# Side-chain requirements of a nanobody against an anticodon-binding domain

A binding site that mixes exposed strands with nonpolar patches poses two chemical problems: backbone groups need hydrogen-bond partners, while the hydrocarbon beside them needs a close-fitting cover. The anticodon-binding domain-containing protein from Rhodobacterales presented such a surface, together with several basic side chains. All structures and binding effects described here were computed, and none was measured.

Target sequence: MAQMTAALVREQGVTFAVVIVKNHVVQSQQQSTATIRAVSASLGCPLVVLMGETNKQLRGNRSDVVRFVANLNPARLPWKKWTV

Starting nanobody: QVQLQESGGGLVQAGGSLRLSCKASGITFSRYRMTWYRQAPGKERELVALISRGGNTATVDSVKGRFTISRDNVQNTVYLEMNNLKPEDTAVYYCNAITDYGREDYWGQGTQVTVSS

This is the structural model for those sequences.
């Protein structure tokens, strides 16, 4: 059981999740990959972008979605705190 | 023809409980993530809880410990069990079925929940 801050976004018929993680998670490929899989399973959402909580670094499992998120203002995302 | 039909809403006193149901027809129910949303007057529709195809659940913190989502893939029904209801839970509750990538989604007509103080 974990809490996460995440935004579920639908853009042009594609749904993805943006999830806030500790900076060290996005800085490690191994930890990012494991976290993406866990979030995807928990939310039932195969497309995931992780965002470092202070460094705002992005890692995700589909590059076009990552680029889309890189061009957004994070403050405008529909953030919610989730218990999974 | 896809239909989602919510039921189980009503008027309840604060501290009370309700169980909402949403029965689906016209889809392969087990292939959908099911989500409950709510919308109070003058407010935006907000996510409340979701349950994945595999039965993993997520709930928003504002209802943590009070609301439980579940599904019955034999009866093609998703439930929202609401306990310790508060006046701020007053809203129209909608169920939503969406595919993993969000290519298709469907909405019910909503059921009113009113919690009196």
């Amino acid at each position: 059981m974990a809490q996460m801050t995440a935004a579920l976004v639908r853009e042009q018929g594609v749904t993805f999740a943006v999830v806030i993680v500790k900076n060290h998670v996005v800085q490690s490929q191994q930890q990012s990959t494991a976290t993406i899989r866990a979030v995807s399973a928990s939310l039932g959402c195969p497309l995931v972008v992780l965002m470092g909580e202070t460094n705002k670094q992005l890692r995700g499992n589909r590059s076009d979605v990552v680029r889309f998120v890189a061009n957004l203002n994070p403050a405008r995302l529909p953030w919610k705190k989730w218990t999974v | 023809q896809v239909q989602l039909q919510e039921s189980g809403g009503g008027l309840v006193q604060a501290g009370g409980s309700l169980r909402l149901s949403c029965k689906a027809s016209g889809i392969t129910f087990s292939r959908y993530r099911m989500t409950w949303y709510r919308q109070a007057p003058g407010k935006e529709r907000e996510l409340v809880a979701l349950i994945s195809r595999g039965g993993n659940t997520a709930t928003v913190d504002s209802v943590k410990g009070r609301f439980t989502i579940s599904r019955d893939n034999v009866q093609n029904t998703v439930y929202l069990e609401m306990n310790n209801l508060k006046p701020e839970d007053t809203a129209v509750y909608y169920c939503n079925a969406i595919t993993d990538y969000g290519r298709e989604d469907y909405w019910g007509q909503g059921t009113q929940v009113t919690v009196s103080s």

Residues were numbered sequentially along each chain, without an antibody numbering scheme. Each variant was made from the best design so far, called the template, and compared with it.

In the starting model, the nanobody's framework and CDR2 lay along the target strand from Lys80 to Thr83, with binder Leu47, Leu50, Ala58 and Val60 around target Trp82. CDR3 reached target Arg10, Thr15, Pro46 and Leu47.

## The Arg10 edge and the Trp82 patch

Asp105Ser, in CDR3, was predicted to boost binding. The aspartate had formed a salt bridge with target Arg10, whereas the serine only grazed that residue. An exposed ion pair may barely repay the cost of stripping water from its charges, but the contacts alone did not explain the gain. This variant became the template.

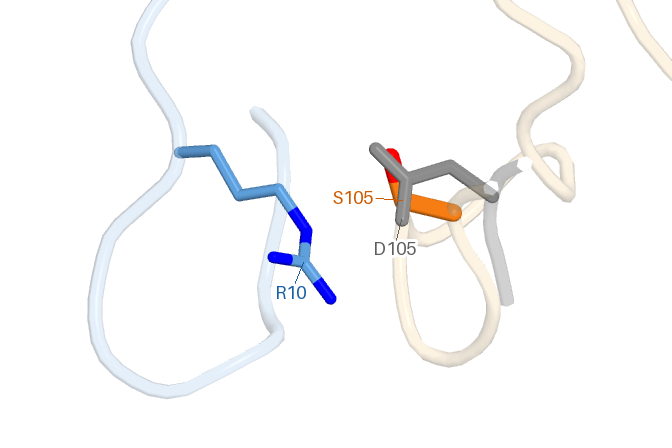
Asp105Ser beside target Arg10, with the old side chain in gray, the new one in orange and target residues in blue. Throughout, dashed lines are the polar contacts of just the one model drawn; the discussion ignores those that don't recur across predictions.

A steep fall in predicted binding followed Leu50Tyr, in CDR2. The leucine had rested against target Leu43 and Trp82, and with tyrosine the nanobody could not be placed reliably. The longer, rigid ring was probably too large for the space between these nonpolar residues.

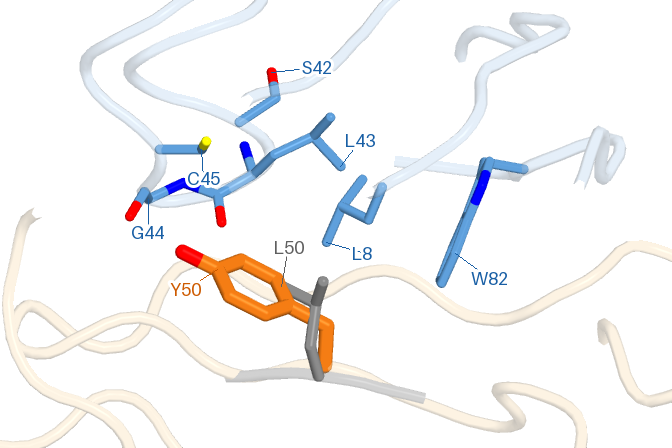
Leu50Tyr laid onto the template's pose, near target Leu43 and Trp82.

## The tip of CDR3

Tyr101Ser was predicted to diminish binding sharply. The tyrosine had covered target Pro46 and Leu47 while its backbone hydrogen-bonded to that of target Thr15. The variant gave no dependable model of the complex. Serine could in principle make the same backbone bond, which suggested that the ring itself mattered.

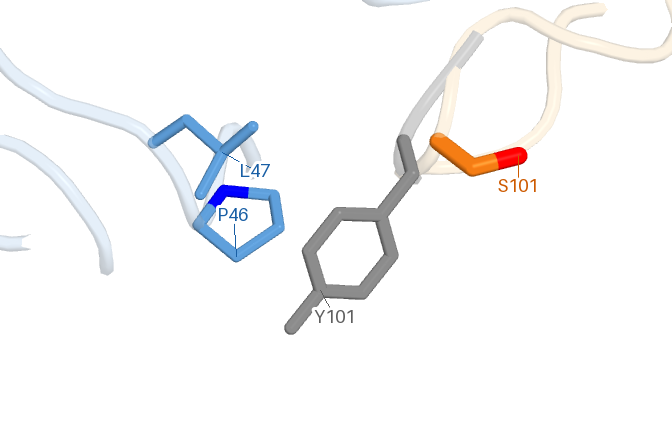
Tyr101Ser with target Pro46 and Leu47.

Tyr101Arg likewise greatly diminished predicted binding, and its placement was uncertain. Arginine offered length, but a flexible, charged chain was presumably a poor replacement for an aromatic face over target Pro46 and Leu47.

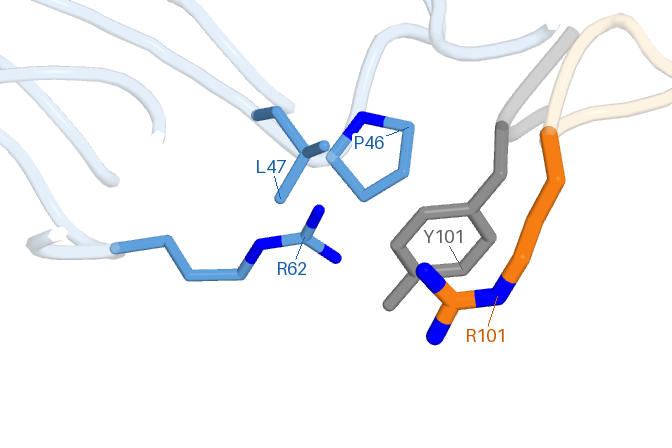
Tyr101Arg with target Pro46, Leu47 and Arg62.

At the next position, Gly102Gln was predicted to diminish binding severely. The glycine's backbone had hydrogen-bonded to target Arg10, and no trustworthy arrangement emerged with glutamine. The loop may have needed a conformation, or a close approach, that only glycine allowed.

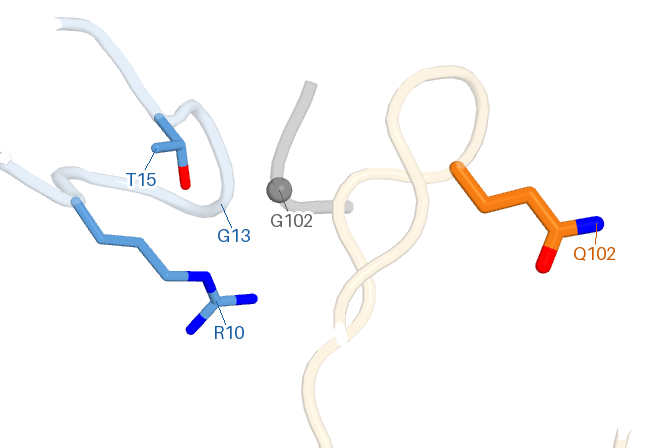
Gly102Gln superimposed on the template's pose, with target Arg10, Gly13 and Thr15.

Arg103Glu left predicted binding essentially unchanged. In the template, the arginine had shared a backbone-to-backbone hydrogen bond with target Gly13, while the glutamate only brushed Gly13 and Arg10. Neither that bond nor the sign of the charge appeared decisive, and the template kept its arginine.

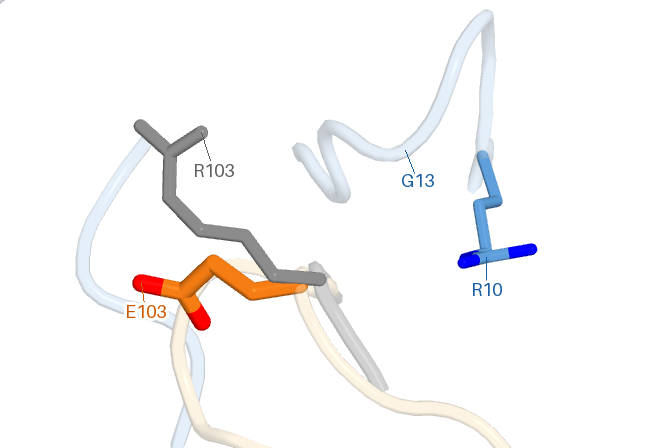
Arg103Glu next to target Arg10 and Gly13.

## The target helix and its adjoining loop

Arg33Gln, in CDR1, was predicted to diminish binding markedly. The arginine had hydrogen-bonded to the backbone of target Gly44, just beyond a helix, and the variant found no well-defined position. Carbonyls at the end of a helix welcome positively charged donors, so the shorter, neutral glutamine may have lacked both reach and charge.

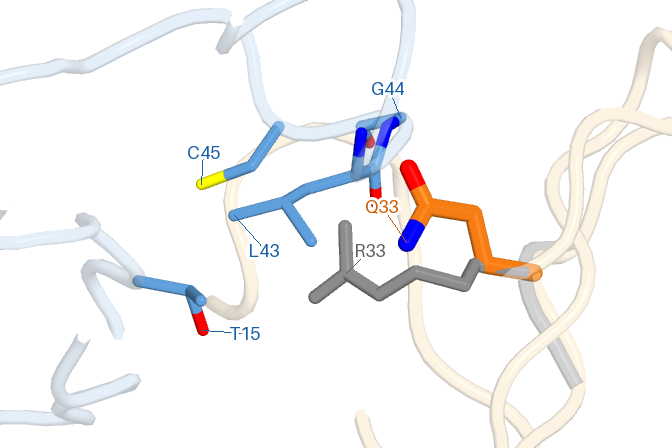
Arg33Gln overlaid on the template's pose, with target Thr15, Leu43, Gly44 and Cys45.

In CDR3, Tyr101Gly brought another large loss of predicted binding, with no credible complex. Removing the side chain would uncover target Pro46 and Leu47 and loosen the backbone that had paired with target Thr15, either of which could have contributed.

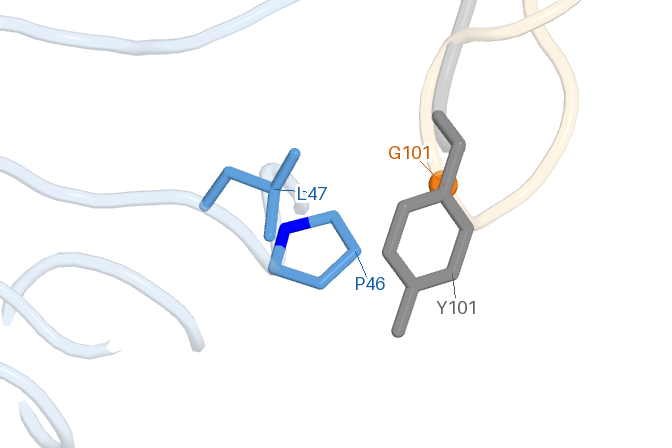
Tyr101Gly with target Pro46 and Leu47.

Asn56Phe, in CDR2, was also predicted to diminish binding heavily. The asparagine had hydrogen-bonded to the backbone of target Ala41 in the helix, whereas the variant's binding mode was unresolved. Phenylalanine could not donate that bond and probably added unwelcome bulk.

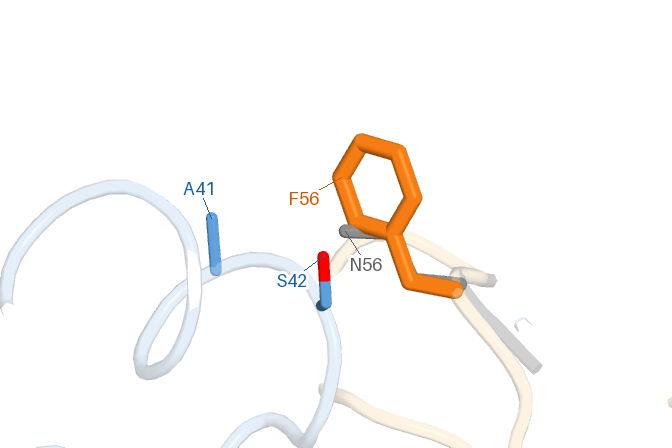
Asn56Phe against target Ala41 and Ser42.

## Around target Thr15

Ile98Gln, in CDR3, was predicted to boost binding substantially. The isoleucine had made only glancing contact with target Arg10 and Thr15, but the glutamine hydrogen-bonded to Thr15. Binder Ser105 also settled against target Arg10. A longer side chain ending in an amide seemed to suit this polar spot better than a branched hydrocarbon. This variant, which retained Ser105, became the template.

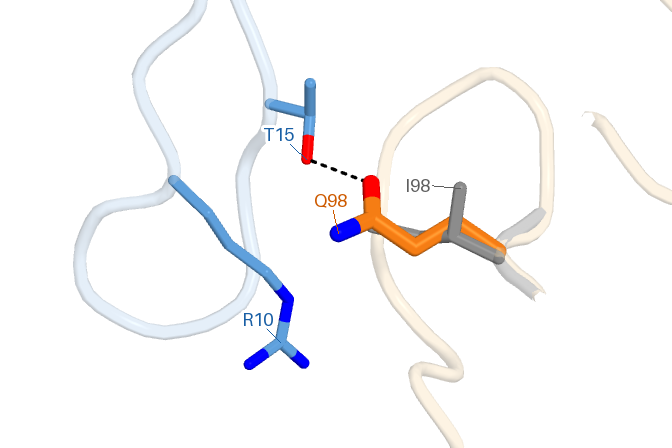
Ile98Gln with target Arg10 and Thr15.

Gln98Asp strongly diminished predicted binding. The glutamine had bonded to target Thr15, and with aspartate the complex could no longer be modelled with confidence. Polarity alone was apparently insufficient: aspartate is shorter, normally cannot donate a side-chain hydrogen bond, and carries a charge that is costly to bury.

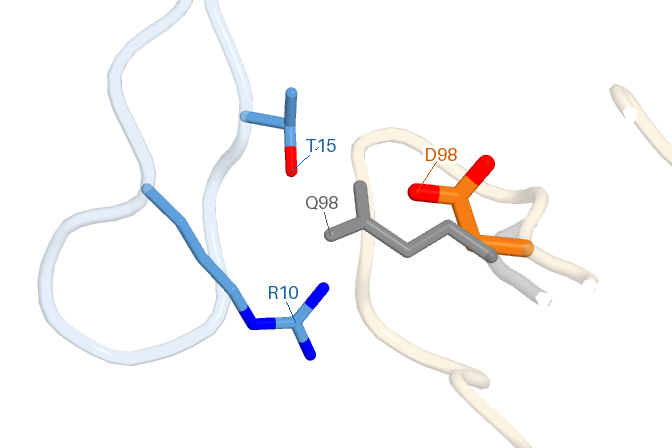
Gln98Asp with target Arg10 and Thr15.

## The nonpolar patches and the CDR3 turn

Leu50Tyr, now made on the template containing Gln98, was again predicted to diminish binding sharply. The leucine's contacts with target Leu43 and Trp82 gave way to an uncertain placement. The added CDR3 hydrogen bond evidently did not offset the likely crowding here.

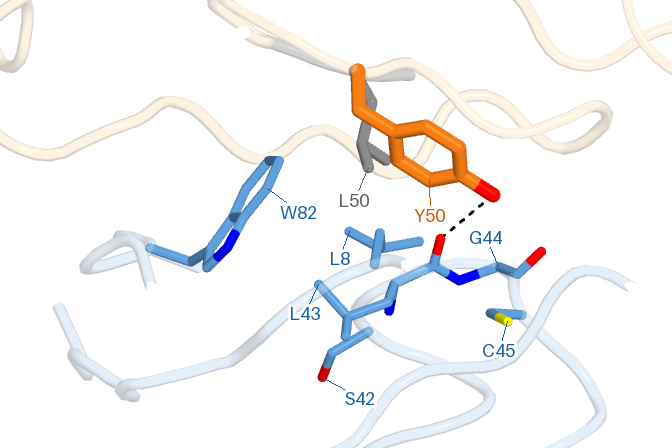
Leu50Tyr among target Leu8, Leu43 and Trp82.

Predicted binding dropped far below the template's with Arg103Gly. The arginine's backbone had bonded to target Gly13, and the variant yielded no reliable complex. Glutamate had lost that bond without penalty on the earlier template, so the contacts offered no clear explanation. A second consecutive glycine may have made the turn too flexible.

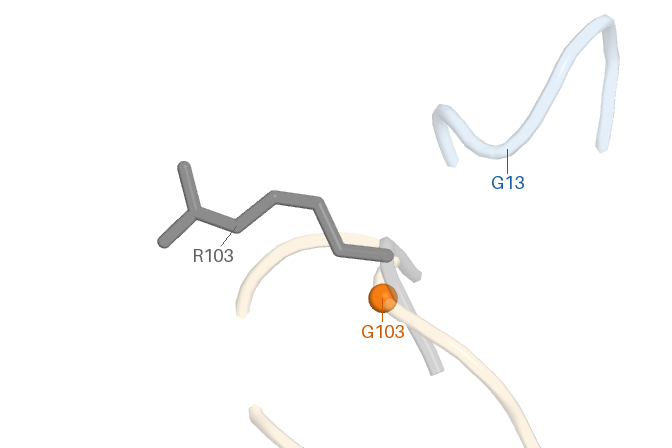
Arg103Gly beside target Gly13.

Gly102Ser was predicted to diminish binding drastically. In place of the glycine's backbone bond to target Arg10, the model gave no settled interface. Since both serine and glutamine had been poorly tolerated, even a small side chain seemed incompatible with this turn.

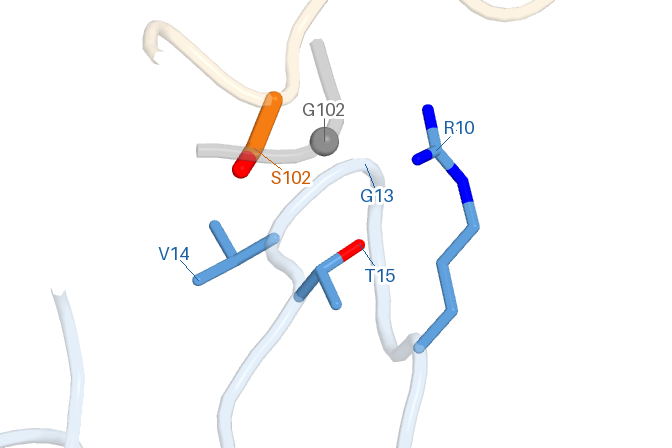
Gly102Ser with target Arg10, Gly13, Val14 and Thr15.

Tyr101Trp also diminished predicted binding by a wide margin. The tryptophan still lay against target Pro46 and Leu47, but the backbone hydrogen bond to target Thr15 was gone. The larger ring may have pushed the loop out of register. Together with the serine, arginine and glycine variants, this suggested a need for a ring of about tyrosine's size.

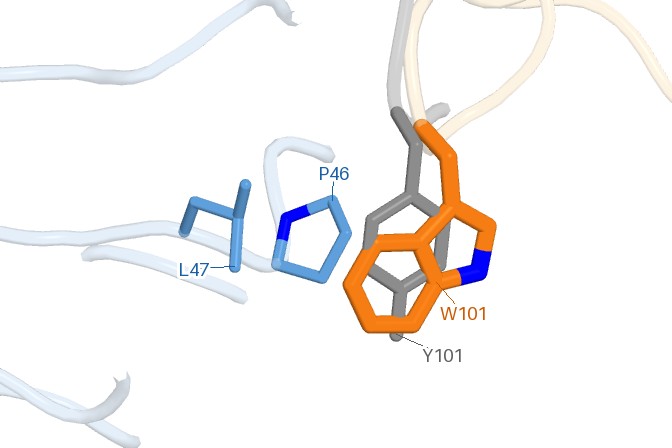
Tyr101Trp over target Pro46 and Leu47.

Ala58Ile, in CDR2, was predicted to diminish binding greatly. The alanine's methyl group had touched target Trp82, while the isoleucine variant could not be positioned with any certainty. Its branched side chain probably held the nanobody away from the tryptophan and the neighbouring strand.

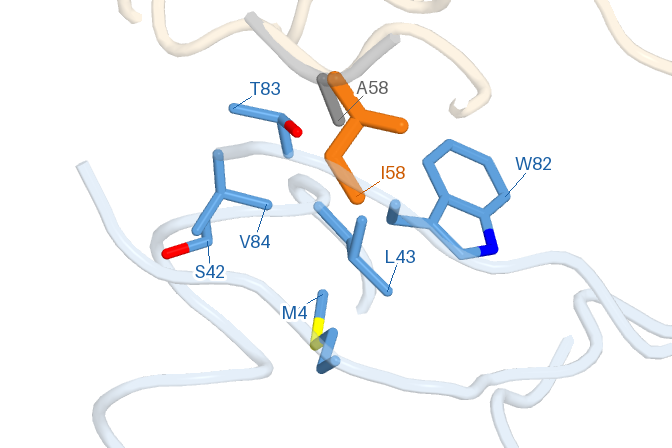
Ala58Ile placed on the template's pose, near target Leu43, Trp82, Thr83 and Val84.

## The assembled interface

The best design carried Ile98Gln+Asp105Ser. It was predicted to bind far better than the starting nanobody, and its interface was modelled with confidence.

Final nanobody: QVQLQESGGGLVQAGGSLRLSCKASGITFSRYRMTWYRQAPGKERELVALISRGGNTATVDSVKGRFTISRDNVQNTVYLEMNNLKPEDTAVYYCNAQTDYGRESYWGQGTQVTVSS

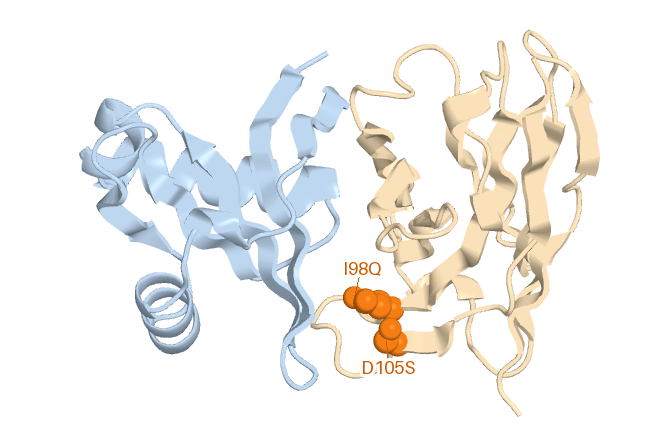
The whole final complex, with the target in pale blue, the nanobody in pale orange and the side chains that differ from the start as orange spheres.

The predictions favored a binder that covered two nonpolar patches closely and bonded to the polar groups beside them. Target Trp82 suited compact hydrophobic partners, leucine at binder position 50 and alanine at 58, and disfavored the bulkier replacements tried. Target Pro46 and Leu47 suited tyrosine at 101 over smaller, charged or larger residues. At the helix end, the favored donors were Arg33 for the backbone of target Gly44 and Asn56 for that of target Ala41.

Around target Thr15 and Arg10, the predictions favored the neutral amide of glutamine at 98, glycine at 102 and a small serine at 105. Position 103 accepted a long side chain of either charge but disfavored glycine. Aspartate was best avoided at both 98 and 105, despite the nearby target arginine. Binder Glu46, Thr59 and Asp61 supplied a salt bridge and hydrogen bonds along the target strand from Lys80 to Thr83, although no variant tested their importance.